The target is a universal stress protein from Halobaculum halophilum.

Target sequence: MNGTTDTPLILTPIRYPLTAESTRTLEHASHVSEEHDDGQLLVLHVDLVQYDKHSTAQDIQRAIAPIVGDQPVNVIIRRGFLVEEVIREEAEQRGAEIIVIGKNRMAKWRRYINRLLGNHPDIASYLREHTDATIETTG

Starting binder sequence: DEEEFEEFAFEVLNSLRGKSKEEKERIFEAILEVFAEFLEEQKEEFREMLKSGKFSEEGKEEFLEEFREDLEDMLRLAKILFKEIEKQQ

The predicted pose of the binder on its target:
């Protein structure tokens, strides 16, 4: 490496195809990276195994280029059953210090059912409990 | 969002792992009560929209579309839960 020890790894999970929320999340993550000078921006997309969908990193890089500009960005795709657990595992393996995620849009009744069952009501709450990373949300 | 629903449904099913049939049935009944409460809240919200005169044509369309999507997801979840209880291992 080039010897910087305070360069944070910034992990930003996004949905693909991009939505308005994905765009806002990327814009925020890009801003956070710029605030840390040589911050490393890692864009994660999770393909859920219950869907028969196979995204490619090249397609995602092409889609995000207008949003992140000339900033160097690594794109990775992972497969899993639970988005929040895939994000946690990747953050731990990579040593992410900051995770930028979009605002939770889960319907109230789904969140209530999660609470009834002892599940986490949203991804941000899960990540705050299960990672040491700083969790940034949009909005 | 289809991916958010599928992940939610998977977490619900995972929470039922290892529970007895009677426990699963009780949980399903509790979930049906959550559905009923949601419907009561939607009735009140819709009544307020009609009374206030505050909604536009776009606002009315958005409300109805989101309501339809929630009802469809509730039916999907109920179907999944029913199949899970019938499978009782």
């Amino acid at each position: 490496m080039n010897g910087t020890t305070d360069t944070p790894l910034i992990l930003t999970p996004i949905r693909y195809p991009l939505t308005a929320e994905s765009t806002r999340t990327l814009e925020h993550a890009s801003h956070v990276s710029e605030e840390h000078d040589d911050g490393q921006l890692l864009v994660l997309h999770v393909d859920l195994v219950q869907y028969d969908k196979h995204s490619t990193a090249q397609d995602i890089q092409r889609a995000i280029a207008p949003i992140v500009g000339d900033q160097p960005v690594n794109v990775i795709i992972r497969r899993g059953f639970l988005v929040e657990e895939v994000i946690r595992e990747e953050a731990e393996q990579r040593g992410a210090e900051i995770i930028v995620i979009g605002k939770n849009r889960m319907a109230k009744w789904r969140r209530y059912i999660n609470r009834l069952l002892g599940n986490h009501p949203d991804i941000a709450s899960y990540l705050r409990e299960h990672t040491d990373a700083t969790i940034e949300t949009t909005g | 969002d289809e991916e958010e629903f599928e992940e939610f449904a998977f977490e619900v099913l995972n929470s039922l792992r290892g529970k007895s049939k009677e426990e699963k049935e009780r949980i399903f009944e509790a979930i049906l009560e959550v559905f009923a409460e949601f419907l009561e809240e939607q009735k009140e919200e819709f009544r307020e929209m009609l009374k206030s005169g505050k909604f536009s044509e776009e606002g009315k369309e958005e409300f109805l579309e989101e309501f339809r999507e929630d009802l469809e997801d509730m039916l999907r979840l109920a179907k999944i839960l029913f199949k899970e209880i019938e499978k009782q291992q």

All structures and changes in binding described here are computed predictions, not measurements.

## Mutant 1

E6→L + V34→I alters the binder's first and second helices. The starting design has no reliable pose, so neither old residue has known contacts. Claim: this mutant is predicted to bind better than the start. Agree or disagree?

Result: Agree, it is predicted to bind better and becomes the best design so far. L6 rests against target Y51, and I34 against target W109, Y112, I113 and L116. Both changes add nonpolar surface, which probably helps the binder settle on these hydrophobic side chains.

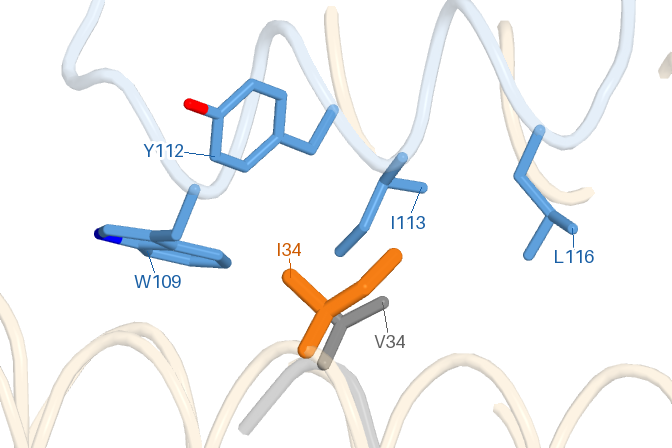
V34→I near target W109, Y112, I113 and L116, with the old side chain gray, the new one orange and target residues blue. Here and below, any dashes link polar atoms that lie close in one sampled model; the text follows the consensus of the predictions, so the two can differ.

## Mutant 2

In the binder's first helix, F5 grazes target R110. E7 lies against target L82 and V83, hydrogen bonds to the V83 backbone and sits near the like-charged E84. Is F5→P + E7→D predicted to outperform the best design so far?

Result: No, it is predicted to underperform badly, with no dependable pose. Proline may disrupt the helix, and the shorter aspartate may miss the backbone hydrogen bond.

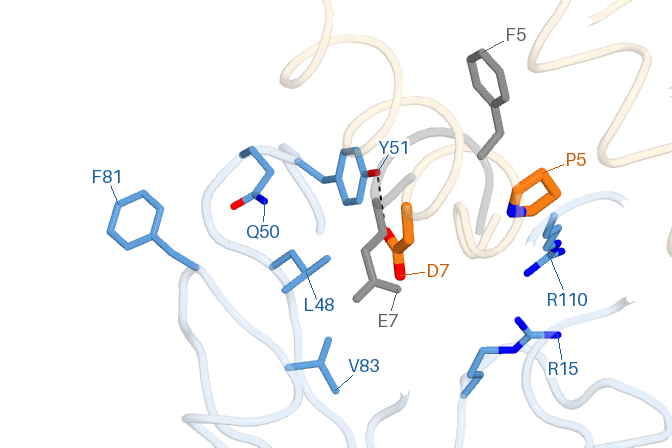
F5→P + E7→D with nearby target residues, including Y51, V83 and R110.

## Mutant 3

Binder E3 and L6 both lean on target Y51. Is E3→T + L6→R likely to make the binder stickier?

Result: No, likely less sticky. R6 only brushes Y51, and T3 only brushes target R15. Binder E41 gains a salt bridge to target K108, but E4 loses its bridge to R15 and E7 lets go of target V83. Weaker packing on Y51 may unsettle this end of the helix.

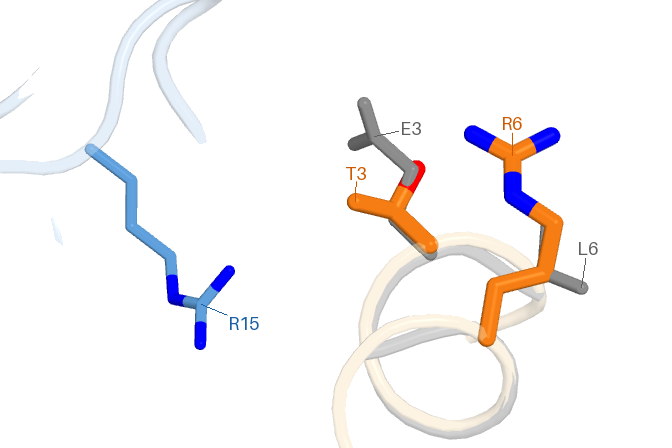
E3→T + L6→R near target R15, with the old binder laid onto the new pose.

## Mutant 4

Binder E4 forms a salt bridge with target R15. S15 touches target L117 and hydrogen bonds to N119, while D70, in the third helix, touches and hydrogen bonds to target W109. Would you keep E4→N + S15→T + D70→E or drop it?

Result: Drop it; predicted binding suffers greatly, and the model cannot place the binder with confidence. The changes look mild, but a branch at 15 or extra length at 70 could upset a close polar fit. No single change can be blamed.

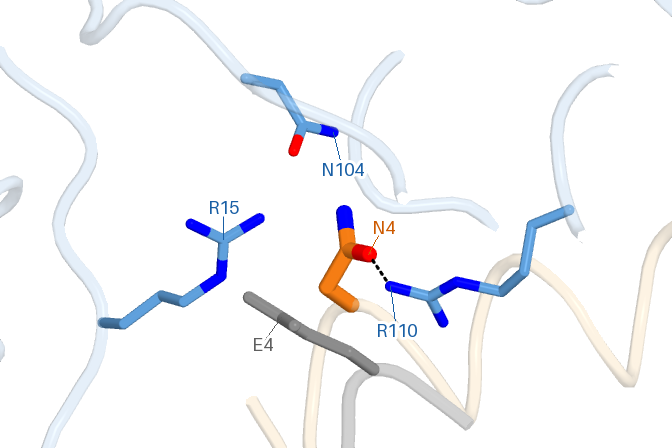
E4→N near target R15, N104 and R110.

## Mutant 5

Binder V12, in the first helix, contacts target L117, and D70 hydrogen bonds to target W109. Claim: V12→W + D70→I is expected to bind better than the best design so far. Agree or disagree?

Result: Disagree; it is expected to bind far worse and has no reliable pose. Tryptophan may be too large for valine's place, and isoleucine's side chain cannot hydrogen bond.

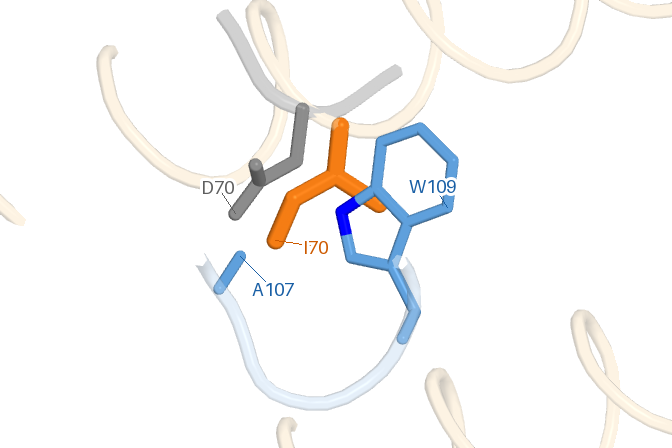
D70→I near target A107 and W109, with the mutant laid onto the earlier design's pose.

## Mutant 6

Binder F10 lies against target F81 and L82, and I34 against the target's helical patch of W109, Y112, I113 and L116. Does F10→K + I34→M outperform the best design so far in the prediction?

Result: No, it falls far short, and its placement is uncertain. Lysine puts a charge where a ring met a nonpolar loop, and flexible methionine may fit the patch less well than isoleucine.

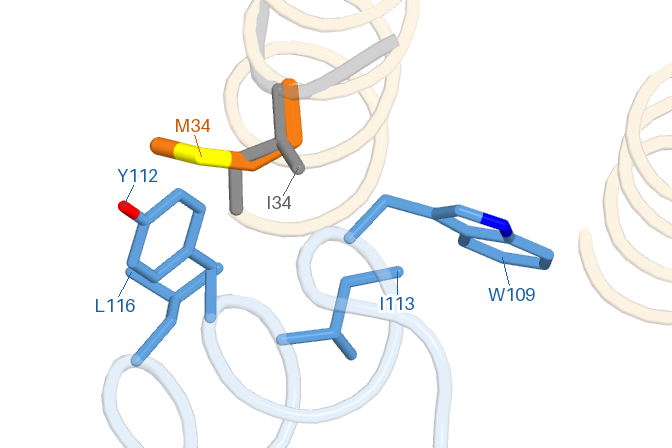
I34→M near target W109, Y112, I113 and L116, with the mutant laid onto the earlier design's pose.

## Mutant 7

In the binder's first helix, F8 contacts target W109, R110, I113 and N114. E11 touches target L82 and N119, close to the negative E84. Is F8→L + E11→F likely to make the binder stickier?

Result: No, likely much less sticky, and no trustworthy pose emerges. Leucine may fill the space at 8 poorly, or a bulky ring may not suit the partly polar surroundings of 11.

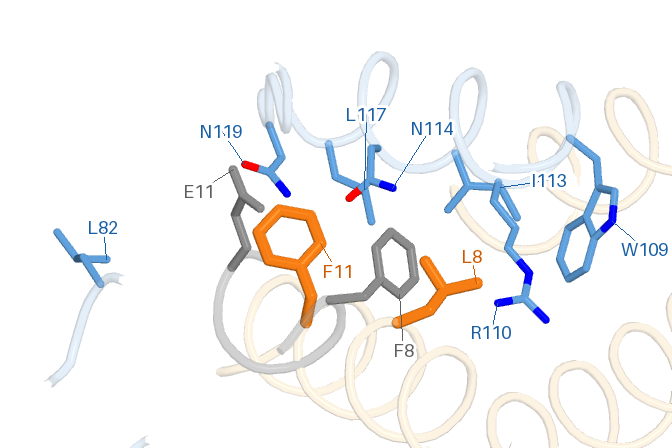
F8→L + E11→F among target residues including L82, W109, I113 and N119.

## Mutant 8

E11→K alone reverses the charge of the binder residue that touches target L82 and N119 and sits near E84. Would you keep this mutant or drop it?

Result: Keep it; predicted binding improves greatly, making this the best design so far. K11 retains the L82 and N119 contacts and forms a salt bridge with E84. Binder E7 also no longer sits close to that acid. Turning repulsion into attraction probably explains the gain.

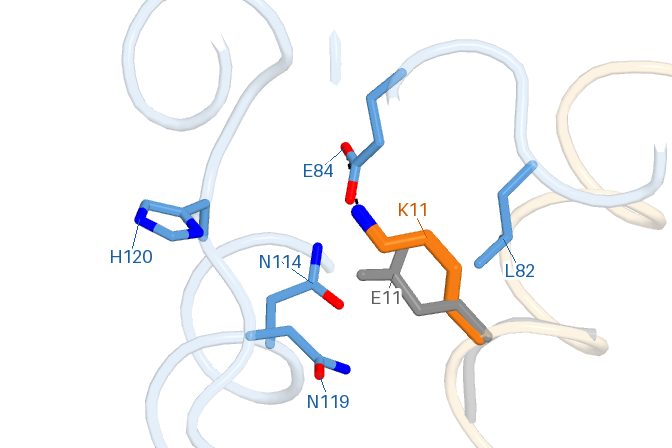
E11→K near target L82, E84 and N119.

## Mutant 9

Binder F5 skims target R110, S15 touches target L117 and hydrogen bonds to N119, and I34 sits on the target's W109 patch. Claim: F5→Q + S15→F + I34→L is predicted to beat the best design so far. Agree or disagree?

Result: Disagree; it is predicted to bind worse. Q5 still skims R110, and F15 keeps L117 but loses the hydrogen bond. Binder L34 and F8 both lose W109, and E4 loses target R15. New contacts, including a hydrogen bond from binder E41 to target Y112, apparently do not compensate.

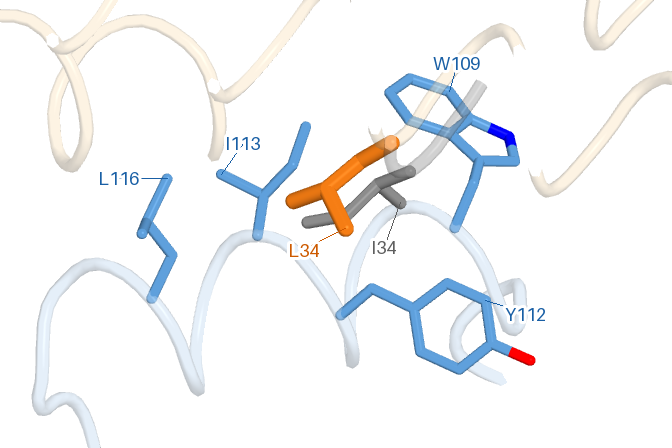
I34→L near target W109, Y112, I113 and L116.

## Mutant 10

L6→E restores the starting residue where the binder's leucine rests on target Y51. Is it predicted to outperform the best design so far?

Result: No, it is predicted to underperform. E6 still touches Y51, while binder D70 no longer packs against target W109. Leucine is probably the better partner for an aromatic ring, which suggests it contributed to the gain in mutant 1.

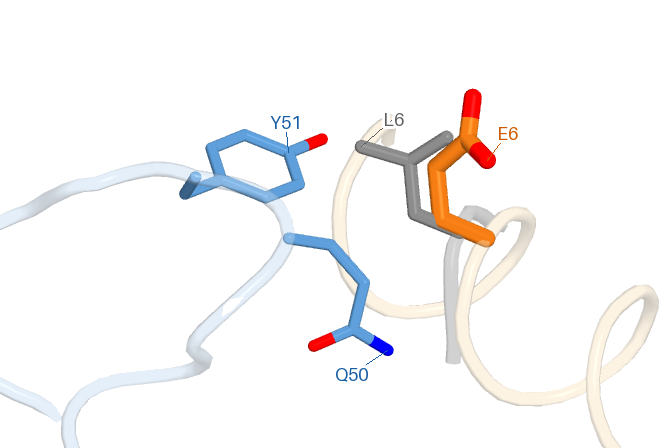
L6→E near target Q50 and Y51.

## Mutant 11

Binder L6 meets target Y51, F10 meets target F81 and L82, and E41, in the second helix, forms a salt bridge with target K108. Is L6→F + F10→D + E41→A likely to make the binder stickier?

Result: No, likely far less sticky. F6 stays on Y51, but D10 trades the nonpolar contacts for a hydrogen bond to target Q50, and A41 has no lasting contact. Binder E7 gains a salt bridge to target R15 but loses its V83 hydrogen bond, and K11 leaves L82. A looser hold on the target's F81 loop is a plausible cause.

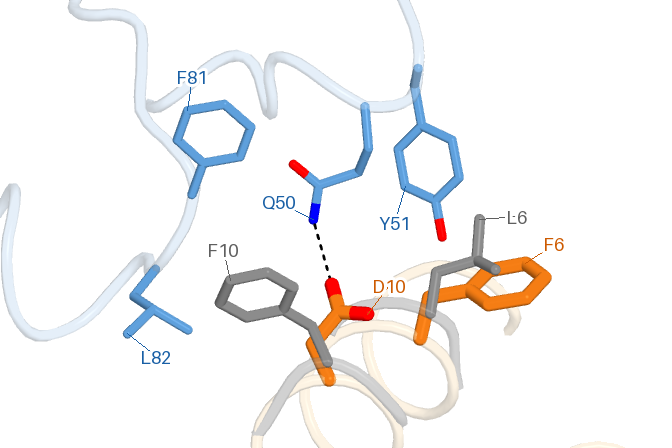
L6→F + F10→D near target Q50, Y51, F81 and L82.

## Mutant 12

E4→V removes the binder acid that lies against target R15 and forms a salt bridge with it. Would you keep this mutant or drop it?

Result: Either way; predicted binding hardly shifts, and the best design so far stands. V4 only grazes target R15 and R110. The salt bridge seems to add little, perhaps because water competes for charges near the helix end.

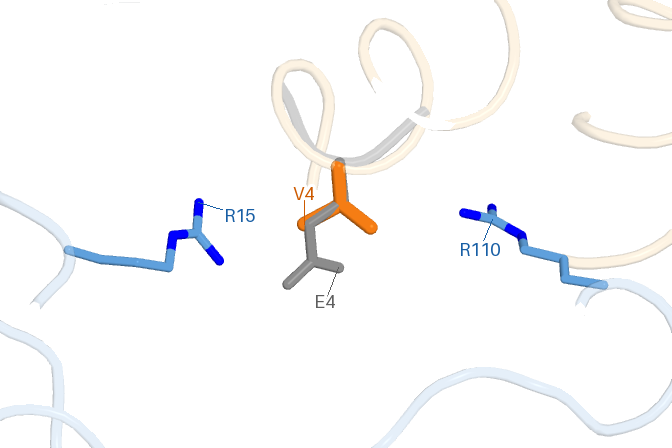
E4→V near target R15 and R110.

## Mutant 13

Binder F8, I34 and M74, each from a different helix, all touch target W109. F8 also meets target R110 and I113, and I34 meets Y112, I113 and L116. Claim: F8→I + I34→K + M74→I is expected to improve on the best design so far. Agree or disagree?

Result: Disagree; it is expected to bind much worse. I8 and I74 keep their partners, but K34 loses W109 and I113, and binder V12 and S15 no longer pack on target L117. A charge in the hydrophobic patch is the likeliest culprit, though it is not tested alone.

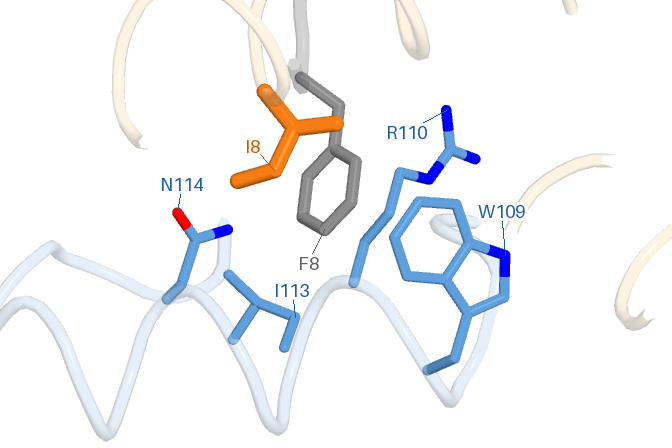
F8→I near target W109, R110, I113 and N114.

## Mutant 14

Binder E37, in the second helix, has no persistent contact with the target. Does E37→K outperform the best design so far in the prediction?

Result: No, they are predicted to perform alike, and the change is not carried forward. K37 reaches target Y112, binder E41 hydrogen bonds to that tyrosine, and E7 touches target L82. Added contacts need not improve predicted binding, perhaps because these are peripheral.

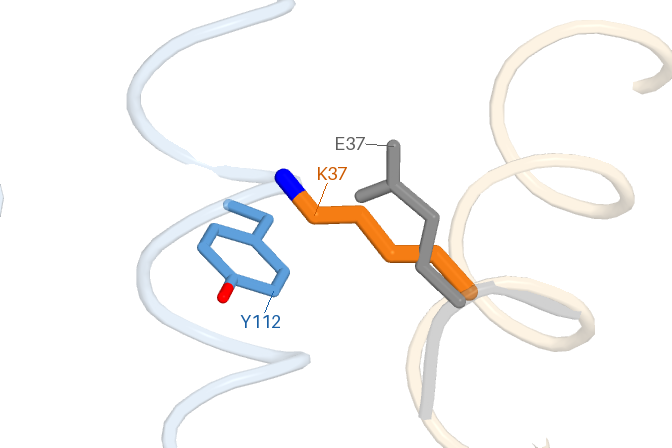
E37→K near target Y112.

## Mutant 15

I34→F puts a ring where the binder's isoleucine meets target W109, Y112, I113 and L116. Is it likely to make the binder stickier?

Result: No, likely less sticky. F34 keeps W109 and Y112 but loses I113 and L116. Being hydrophobic is apparently not enough here, and isoleucine's compact, branched shape seems to fit better.

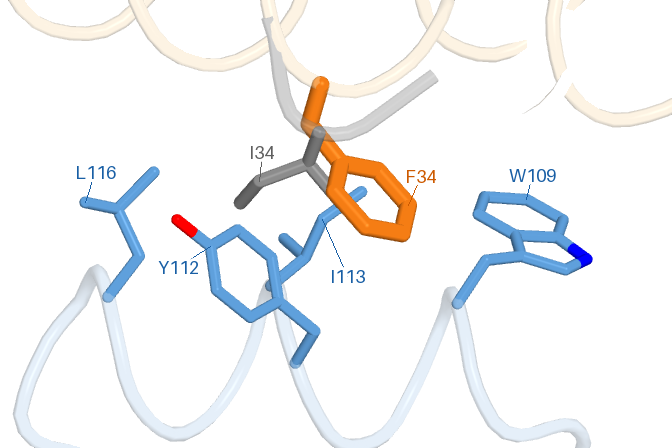
I34→F near target W109, Y112, I113 and L116.

## Mutant 16

Binder F8 lies against target W109, R110 and I113, while D70 touches and hydrogen bonds to W109. Would you keep F8→M + D70→S or drop it?

Result: Either way; predicted binding is about the same, so F8 and D70 stay. M8 and S70 reproduce the old contacts, although a few others lapse, including the hydrogen bond from binder S15 to target N119. Methionine can apparently stand in for the ring, and position 70 seems not to need a charge.

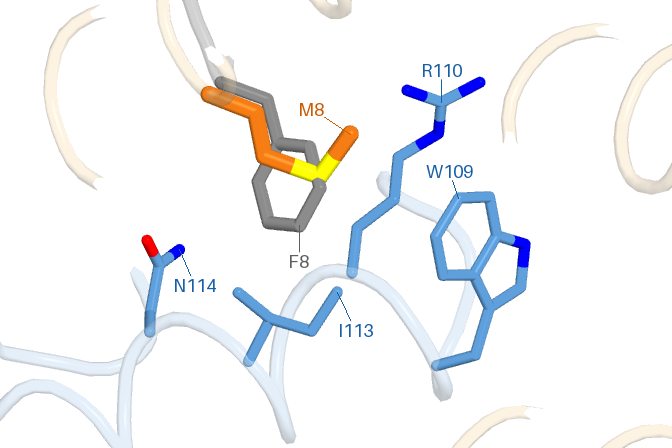
F8→M near target W109, R110, I113 and N114.

## Mutant 17

Binder S15 rests on target L117 and hydrogen bonds to N119. Claim: S15→L is predicted to bind better than the best design so far. Agree or disagree?

Result: Disagree; it is predicted to bind far worse. L15 touches both residues but makes no hydrogen bond. That bond also lapses in mutant 16 at little cost, so serine's small size may matter too. The contacts do not explain why this loss exceeds that of mutant 9, which carries the larger phenylalanine.

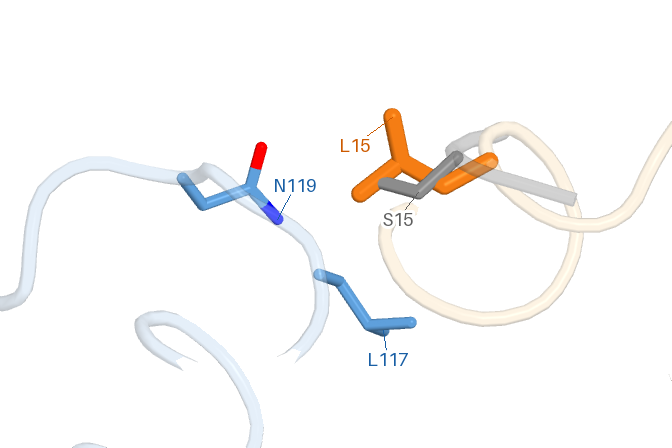
S15→L near target L117 and N119.

## Mutant 18

Binder E7 touches target L48 and V83 and hydrogen bonds to the V83 backbone. F10 lies on target F81 and L82, and E66, in the third helix, has no regular partner. Is E7→N + F10→Y + E66→N predicted to outperform the best design so far?

Result: Yes, it is predicted to outperform, and becomes the best design so far. N7 keeps the V83 contacts, trades L48 for L82 and adds a hydrogen bond to target E84. Y10 retains the ring's contacts, N66 stays off the target, and binder L6 gains a backbone hydrogen bond to target Q50. A neutral amide plausibly suits the acidic E84, though the changes are not tested separately.

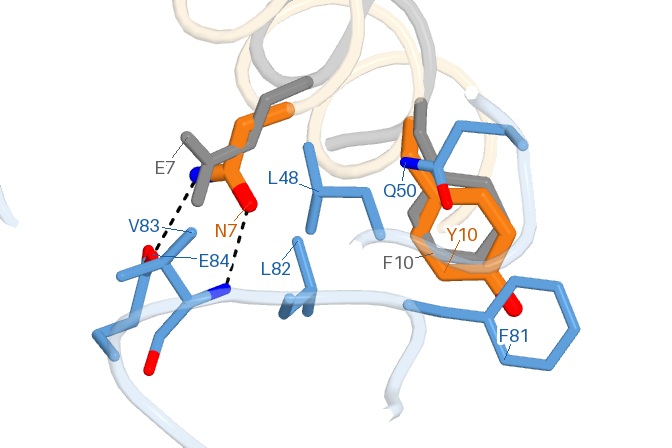
E7→N + F10→Y near target F81, L82, V83 and E84.

## Mutant 19

Binder F38, in the second helix, touches target W109, while G59, in the third, makes no sustained contact. Is F38→S + G59→K likely to make the binder stickier?

Result: No, likely unchanged, and neither change is carried forward. S38 still touches W109, and K59 stays clear of the target. The ring at 38 may be dispensable because other binder residues also surround W109.

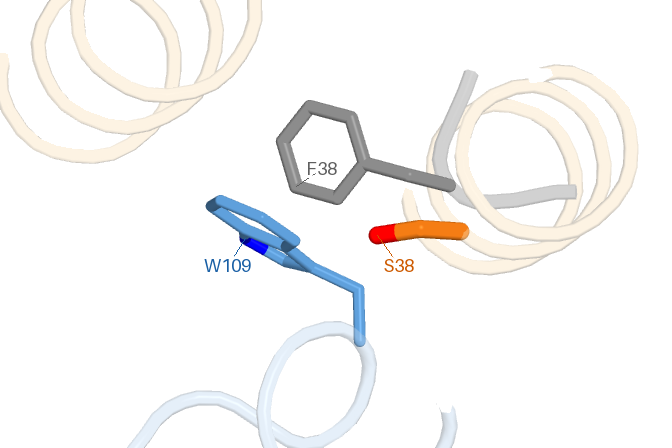
F38→S near target W109.

## The final design

The best design overall is mutant 18, carrying E6→L + E7→N + F10→Y + E11→K + V34→I + E66→N. It has a confidently modelled interface and is predicted to bind far better than the start.

Final binder sequence: DEEEFLNFAYKVLNSLRGKSKEEKERIFEAILEIFAEFLEEQKEEFREMLKSGKFSEEGKEEFLENFREDLEDMLRLAKILFKEIEKQQ

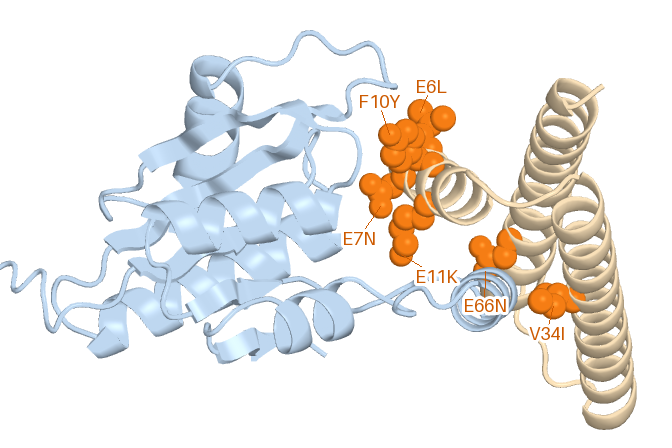
The final complex, with the target pale blue, the binder pale orange and the side chains that differ from the start as orange spheres.

## What this target wants

The predictions favor a binder that covers the target's hydrophobic stretch from W109 to L117 while its first helix holds the loops around Y51 and F81. On that stretch, they favor isoleucine at binder position 34, phenylalanine or methionine at 8, and a small hydrogen-bonding residue such as aspartate or serine at 70. Binder V12 and S15 meet target L117, with serine preferred at 15.

Along the loops, the predictions favor leucine at binder position 6 against target Y51 and an aromatic ring at 10 against target F81 and L82. The clearest single gain is lysine at 11, opposite target E84, and asparagine at 7 appears to suit the same site. Binder positions 4, 37, 38 and 59 seem more forgiving.

The changes to avoid, on these predictions, are an acid at 6 or 11, leucine at 15 and phenylalanine at 34. Proline in the first helix, tryptophan at 12 and a charge at 10 or 34 also look unfavorable, though each appears only alongside other changes.